The starting design is a nanobody of 126 residues, set against a glutaredoxin-like protein through its CDR3 loop, part of its framework and a little of CDR2. Every structure here is a computed model, and every effect on binding is predicted by scoring those models, not measured.

Target sequence: MSNHVTLYTTTWCPFCQRLTKALDRTNTPYTNIDVEQDLDAAAWVESVNDGNRVVPTVKYSDGTHATNPPASEVRRKLEELSS

Starting nanobody: QVQLVESGGGLVQAGGSLRLSCAVSGRISSSNDMGWFRQAPGKEREFVATISGIGGSTLYADSVKGRFTISRDTAKNMVFLQMNSLKIEDTALYYCAVFNLYRGAGGNLGIENIYWGQGTQVTVSS

Modelled complex:
């Protein structure tokens, strides 16, 4: 199964935790990358947020991204990418 | 840049209280958000409380609601954490932080550009 959704998070961010909890509750598949453990991931997040390391940020398999999306948007995008 | 100095940590018996202080200096504005995080040995750093720069809105981790109170003194660029009814599991290194709450699409909040203090140790004994 291809991974369509990658979350860029930190372990301490409550908004990251809220997003992952909501996605887990609906069994929405995703990959999670801790930007404090991956310098290339951190650089990418900064590149799509005007130089700011903003968490959570989501990257999709079609090359698009979303900063701080609600879980419903992530689920909708995944359905689109899976069809 | 931004300097954060925590104080007020120490050893306290379970059920006791402590008040943490954090003095913030450098390139900050009154609209910056501030908060407290903690890290117990062998665990990931976790969110404790935040207070917004504008409006003074607060948010707490479920584990500390009703026991901890965050406040700030905007004129002195200080943030405080009043910790009551302390439990052994509250033992951790407590970090002050300055950051910005970032509103994304659909109104969800995120965090950008966090700066950390060095931390102050809180140890709760039985």
């Amino acid at each position: 199964m291809s991974n369509h959704v990658t979350l860029y998070t930190t372990t301490w961010c409550p908004f990251c935790q809220r997003l992952t909890k909501a996605l887990d509750r609906t069994n929405t598949p995703y990959t999670n990358i801790d930007v404090e453990q991956d310098l290339d991931a951190a650089a990418w997040v900064e590149s799509v947020n005007d130089g700011n390391r903003v968490v959570p940020t989501v990257k999709y398999s079609d090359g698009t991204h979303a900063t701080n999306p609600p879980a419903s948007e992530v689920r909708r995008k995944l359905e689109e990418l899976s069809s | 840049q931004v300097q954060l100095v925590e104080s007020g940590g120490g050893l306290v018996q379970a059920g006791g209280s402590l008040r943490l202080s954090c003095a913030v200096s450098g390139r900050i504005s009154s609209s910056n958000d501030m908060g407290w995080f903690r890290q117990a040995p062998g665990k990931e750093r976790e969110f404790v409380a935040t207070i917004s720069g504008i409006g003074g809105s607060t948010l707490y981790a479920d584990s500390v609601k009703g026991r901890f109170t965050i406040s700030r003194d905007t004129a002195k660029n200080m943030v405080f954490l009043q910790m009551n009814s302390l439990k052994i599991e509250d033992t951790a290194l407590y970090y002050c932080a300055v950051f910005n709450l970032y509103r994304g699409a659909g109104g969800n909040l995120g965090i950008e550009n966090i700066y950390w203090g060095q931390g102050t140790q809180v140890t709760v004994s039985s």

Residues are numbered sequentially along each chain, not by an antibody scheme. The target's W12 is surrounded by the binder's F37, R45, I111, I114 and W116, and its F15 by the binder's L59, L101, L109 and I111. Framework residues E44 and F47 meet the target's T11 and P14, respectively. CDR3 also reaches the target's N52, V54, T67, N68 and P70, and I111 pairs its backbone with that of the target's V55.

What happens with E112A, which trims a CDR3 glutamate lying against the target's N52 and V54? Predicted binding is greatly improved, and the mutation is kept. Alanine still rests on V54, although neither it nor the binder's N113 now packs against N52. Since no contact is added, the likely benefit is the removal of a charge that is costly to shield from water.

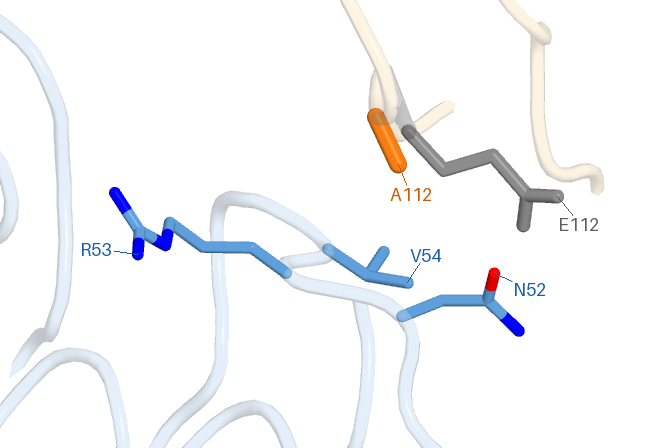
E112A beside the target's N52, R53 and V54, with the old side chain in gray, the new one in orange and target residues in blue. Each close-up shows one of several predicted models, with close polar atoms joined by dashes; the text counts only contacts that most of the models share.

In the same loop, I114 leans on the target's W12, so what comes of shortening it by one carbon with I114V? The result is superior by the score, and V114 joins A112 in the best design so far. Valine keeps the contact with W12. The smaller branched side chain may fit more easily beside the ring, though the contacts alone do not explain the gain.

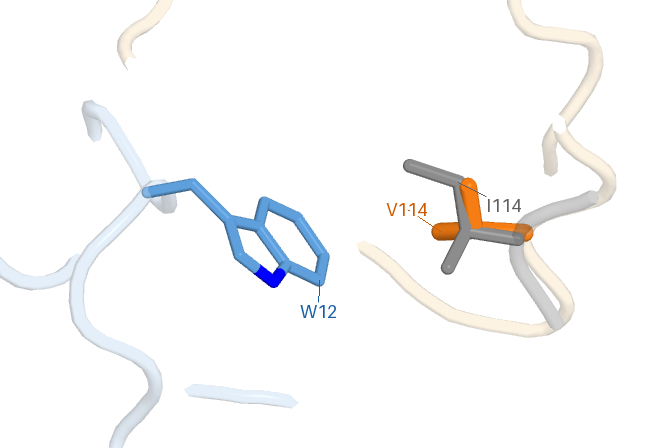
I114V beside the target's W12.

G110, in CDR3, only grazes the target's F15, V54, V55, P56 and N68. How does adding a methyl group with G110A work out? This design is expected to be a stronger binder, and the mutation is carried forward with the earlier two. Alanine itself still makes only glancing contact, but the loop around it shifts. The binder's A105 gains a backbone hydrogen bond with the target's T67 and packs against P69. The binder's Y102 and N108 lose their backbone bonds to the target's N68, while N108 leaves P70 and bonds to the N68 backbone through its side chain. Alanine is less flexible than glycine and may favor a better seated loop.

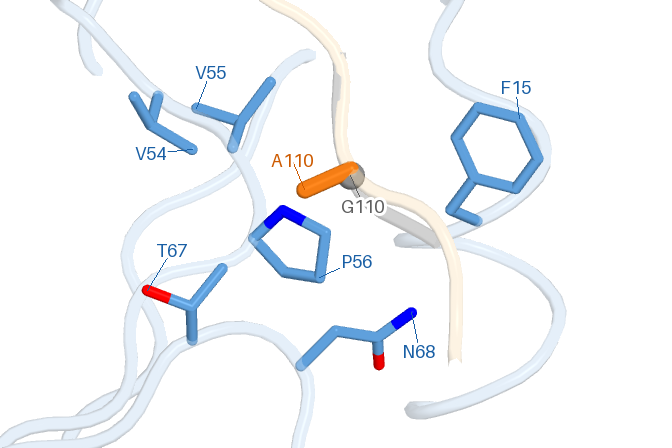
G110A among the target's F15, V54, V55, P56, T67 and N68.

What follows when N113H puts a ring in place of the CDR3 asparagine that hydrogen bonds to the target's N52? Predicted binding is sharply reduced, so asparagine stays. Histidine loses that bond and merely brushes the target's R53. Other losses include the bond from the binder's A105 to T67 and the packing of its L59 on F15. The small amide probably helps hold the whole loop in position.

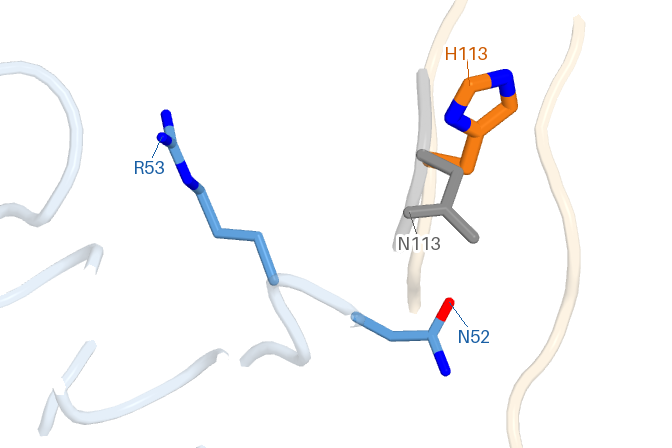
N113H near the target's N52 and R53.

The binder's A110 sits just within reach of the target's F15, V54, V55, P56 and T67. What does a longer, charged side chain do there, in A110E? It is far inferior by the score and is dropped. The model finds no reliable placement for this variant, so its contacts cannot be described. A reasonable guess is that this largely nonpolar spot accommodates a methyl group but not a glutamate.

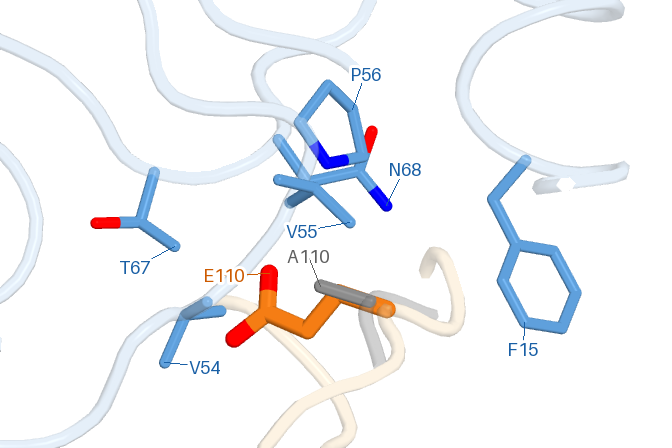
A110E with the target's F15, V54, V55, P56, T67 and N68.

In the best design so far, Y102 of CDR3 hydrogen bonds to the target's N52 and lies against both N52 and V54. How does the larger ring of Y102W compare? A weaker binder is expected, and tyrosine is retained. Tryptophan touches N52, V54 and T67 without the hydrogen bond. Elsewhere, the binder's N113 gains bonds to the backbone of the target's R53, and I111 loses contact with the target's C13. The extra bulk may push the loop into a less favorable position.

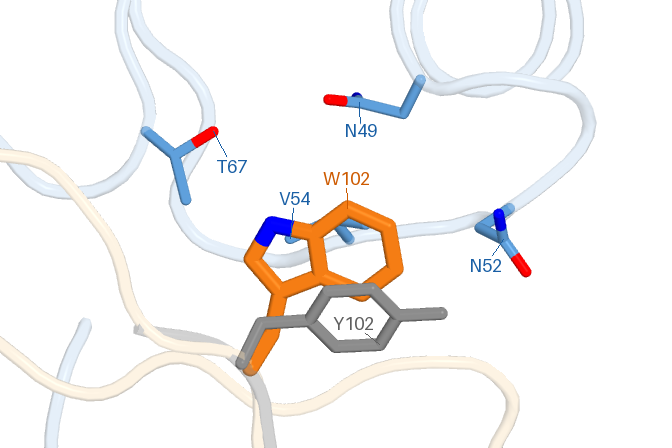
Y102W near the target's N49, N52, V54 and T67.

What about V114M, which exchanges the binder's valine on the target's W12 for a long, flexible side chain? Predicted binding is reduced, and valine remains. Methionine touches W12 just as valine and isoleucine do, so the contacts do not separate them. Valine's advantage over both suggests that a compact side chain suits this position.

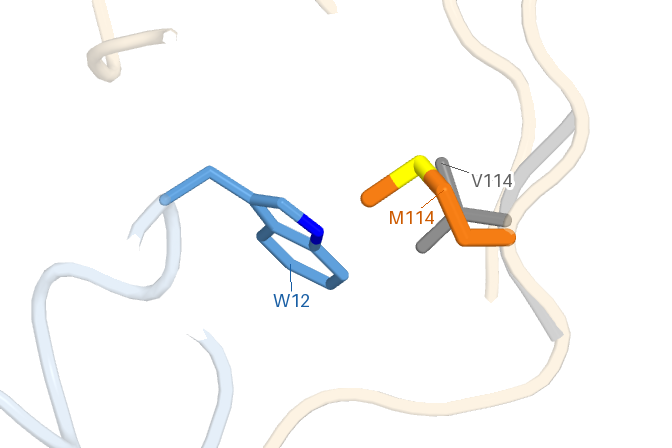
V114M beside the target's W12.

N108, in CDR3, rests on the target's N68 and hydrogen bonds to its backbone. What is the effect of making it aromatic with N108Y? Predicted binding is essentially unchanged, and the mutation is not adopted. Tyrosine gives up the hydrogen bond but spreads across the target's R18, N68 and P70. The broader packing may roughly repay the lost bond.

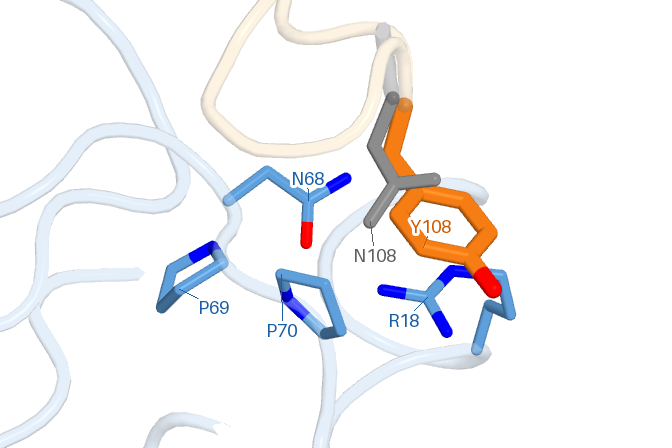
N108Y near the target's R18, N68, P69 and P70.

The next step, A112D, puts a short acid where the binder's alanine touches the target's V54. How does it fare? It is expected to be a much weaker binder, so alanine stays. Aspartate contacts N52 and V54, as the original glutamate does. Both acids fall far behind alanine, which suggests that a carboxylate is poorly tolerated against this surface, although size may also matter.

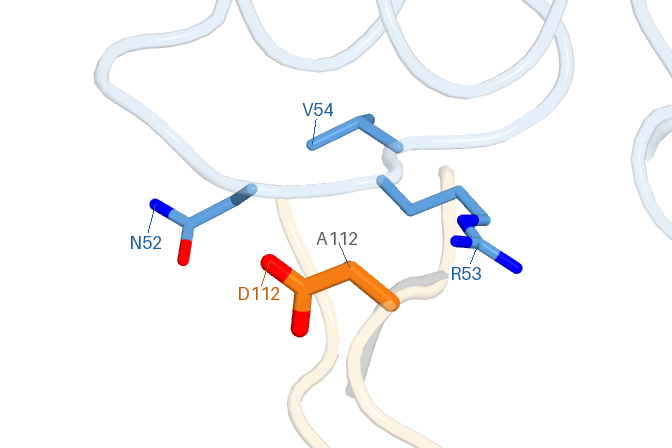
A112D beside the target's N52, R53 and V54.

L109 of CDR3 lies on the target's F15 while its backbone bonds to the target's N68. Where does L109H leave the design? It is inferior by the score, and leucine is kept. Histidine preserves both interactions, so the difference probably lies in their quality: a polar imidazole gains less from covering a phenyl ring than a hydrocarbon side chain does.

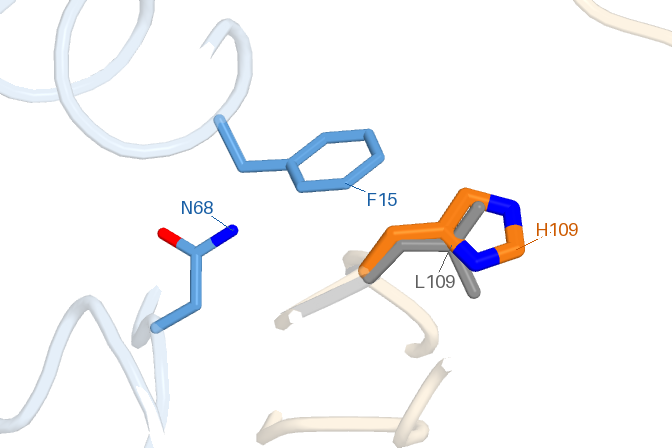
L109H with the target's F15 and N68.

Another CDR3 leucine, L101, also meets the target's F15. What happens when L101V shortens it while keeping it nonpolar? This step reduces predicted binding and is set aside. Valine has no lasting contact with the target, and the binder's I111 comes away from the target's C13. Leucine's extra length appears necessary to reach F15.

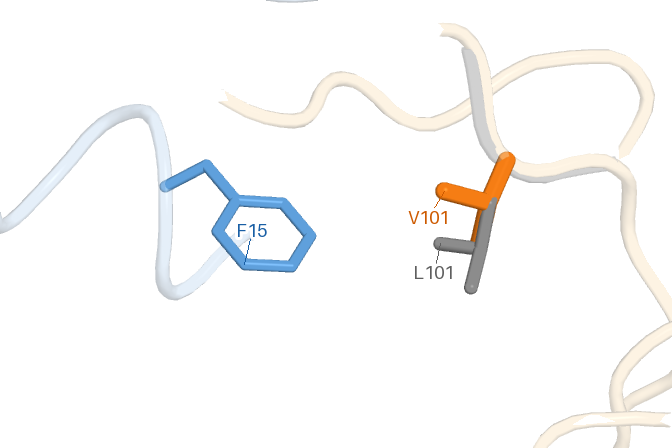
L101V near the target's F15.

Suppose the binder's N113, hydrogen bonded to the target's N52, is made hydrophobic: what does N113F bring? The design is far inferior by the score and is not kept. Phenylalanine cannot form the hydrogen bond and settles on the target's W12, while the binder's V114 loses its own contact there. Together with the histidine result, this points to a need for a small polar side chain that can engage N52.

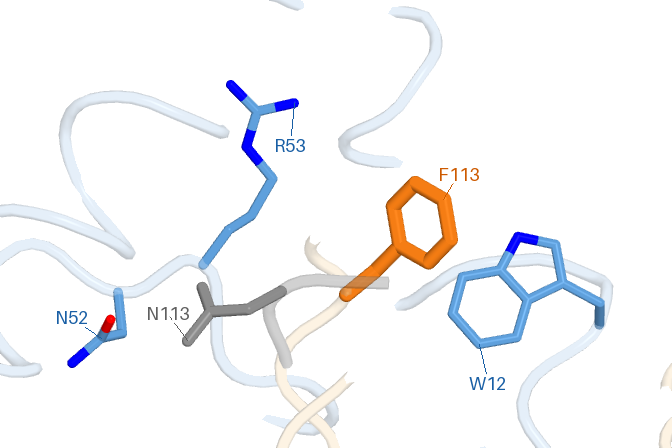
N113F with the target's W12, N52 and R53.

What if L109G removes the binder's side chain altogether at the position that packs on the target's F15 and bonds through its backbone to N68? Predicted binding is reduced, so L109 stays. The backbone bond survives, but the F15 contact is gone. The loop picks up contacts with the target's R18, N68 and P70, while the binder's Y102 lets go of N52 and A105 loses its bond to T67. As with histidine, the likely cost is poorer nonpolar cover for F15, perhaps compounded here by a looser loop.

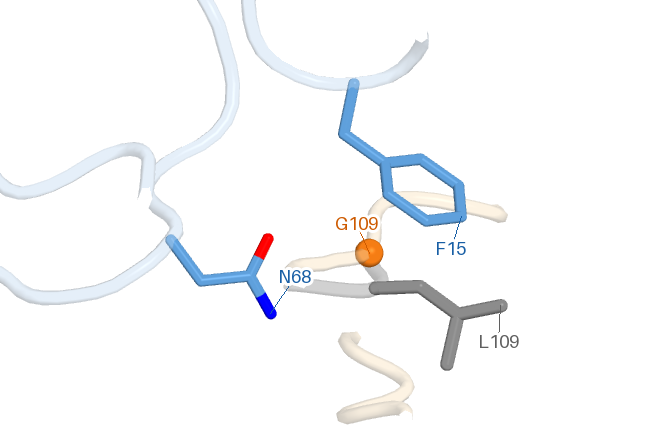
L109G with the target's F15 and N68.

From CDR2, L59 also reaches the target's F15. How does the shorter side chain of L59V do? The expectation is a weaker binder, and the best design so far stands. Valine makes no persistent contact with the target. This echoes position 101, where being hydrophobic seems insufficient without the length to reach the ring.

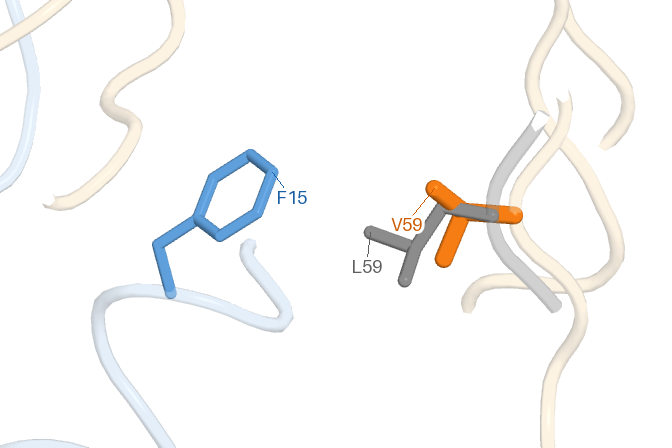
L59V near the target's F15.

What does Y102V do, replacing the binder's tyrosine that bonds to the target's N52 and packs on N52 and V54? The two designs are about level by the score, and tyrosine is left in place. Valine has no stable hold on the target, but the binder's N113 gains bonds to the backbone of the target's R53, which may compensate. Tryptophan makes the same exchange of hydrogen bonds and fares worse, so its bulk is a likelier problem than the missing bond to N52.

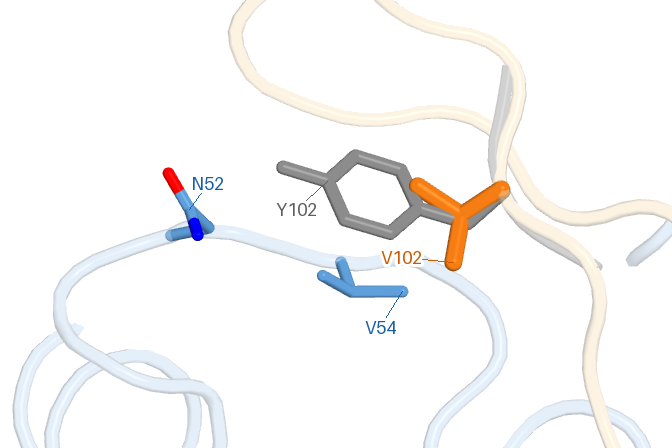
Y102V near the target's N52 and V54.

I111, in CDR3, nestles among the target's W12, C13 and F15, with its backbone paired to the target's V55. What is the result of I111H? Predicted binding is greatly reduced, and isoleucine is retained. Histidine keeps the backbone bond and touches C13, P14 and F15, but leaves W12, which the binder's F99 now contacts. The binder's L59 also comes off F15, and its Y102 and A105 lose their hydrogen bonds to N52 and T67. A flat, polar ring probably fits this hydrophobic center badly enough to disturb the surrounding interface.

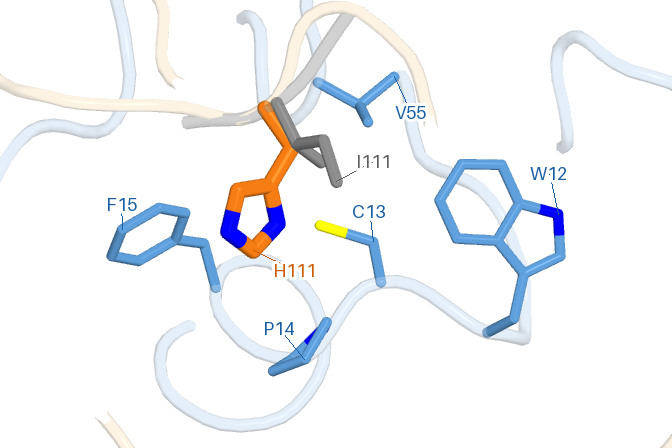
I111H among the target's W12, C13, P14, F15 and V55.

The best design overall carries E112A, I114V and G110A. It is far superior to the start by the score, and its interface is modelled with confidence.

Final nanobody: QVQLVESGGGLVQAGGSLRLSCAVSGRISSSNDMGWFRQAPGKEREFVATISGIGGSTLYADSVKGRFTISRDTAKNMVFLQMNSLKIEDTALYYCAVFNLYRGAGGNLAIANVYWGQGTQVTVSS

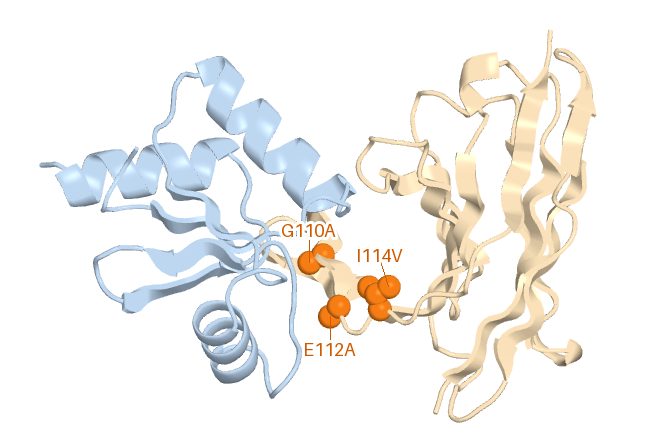
The whole final complex, with the target in pale blue, the binder in pale orange and the side chains that differ from the start as orange spheres.

Against this target, the predictions favor a binder that covers W12 and F15 with well fitted nonpolar side chains. The binder's I111 spans both rings and pairs its backbone with the target's V55. Leucines at 59, 101 and 109 cover F15, while a compact valine at 114 joins framework residues F37, R45 and W116 around W12, though those framework positions are untested. Alanine is preferred at 110 and 112, where CDR3 passes the target's V54, and asparagine at 113 supplies a hydrogen bond to the target's N52.

Binder positions 102 and 108 are more forgiving, accepting valine and tyrosine, respectively, with little predicted change. The predictions argue most strongly against acids at 110 or 112, rings at 113 and histidine at 111. They also disfavor shortening any of the leucines around F15, histidine at 109, methionine at 114 and tryptophan at 102.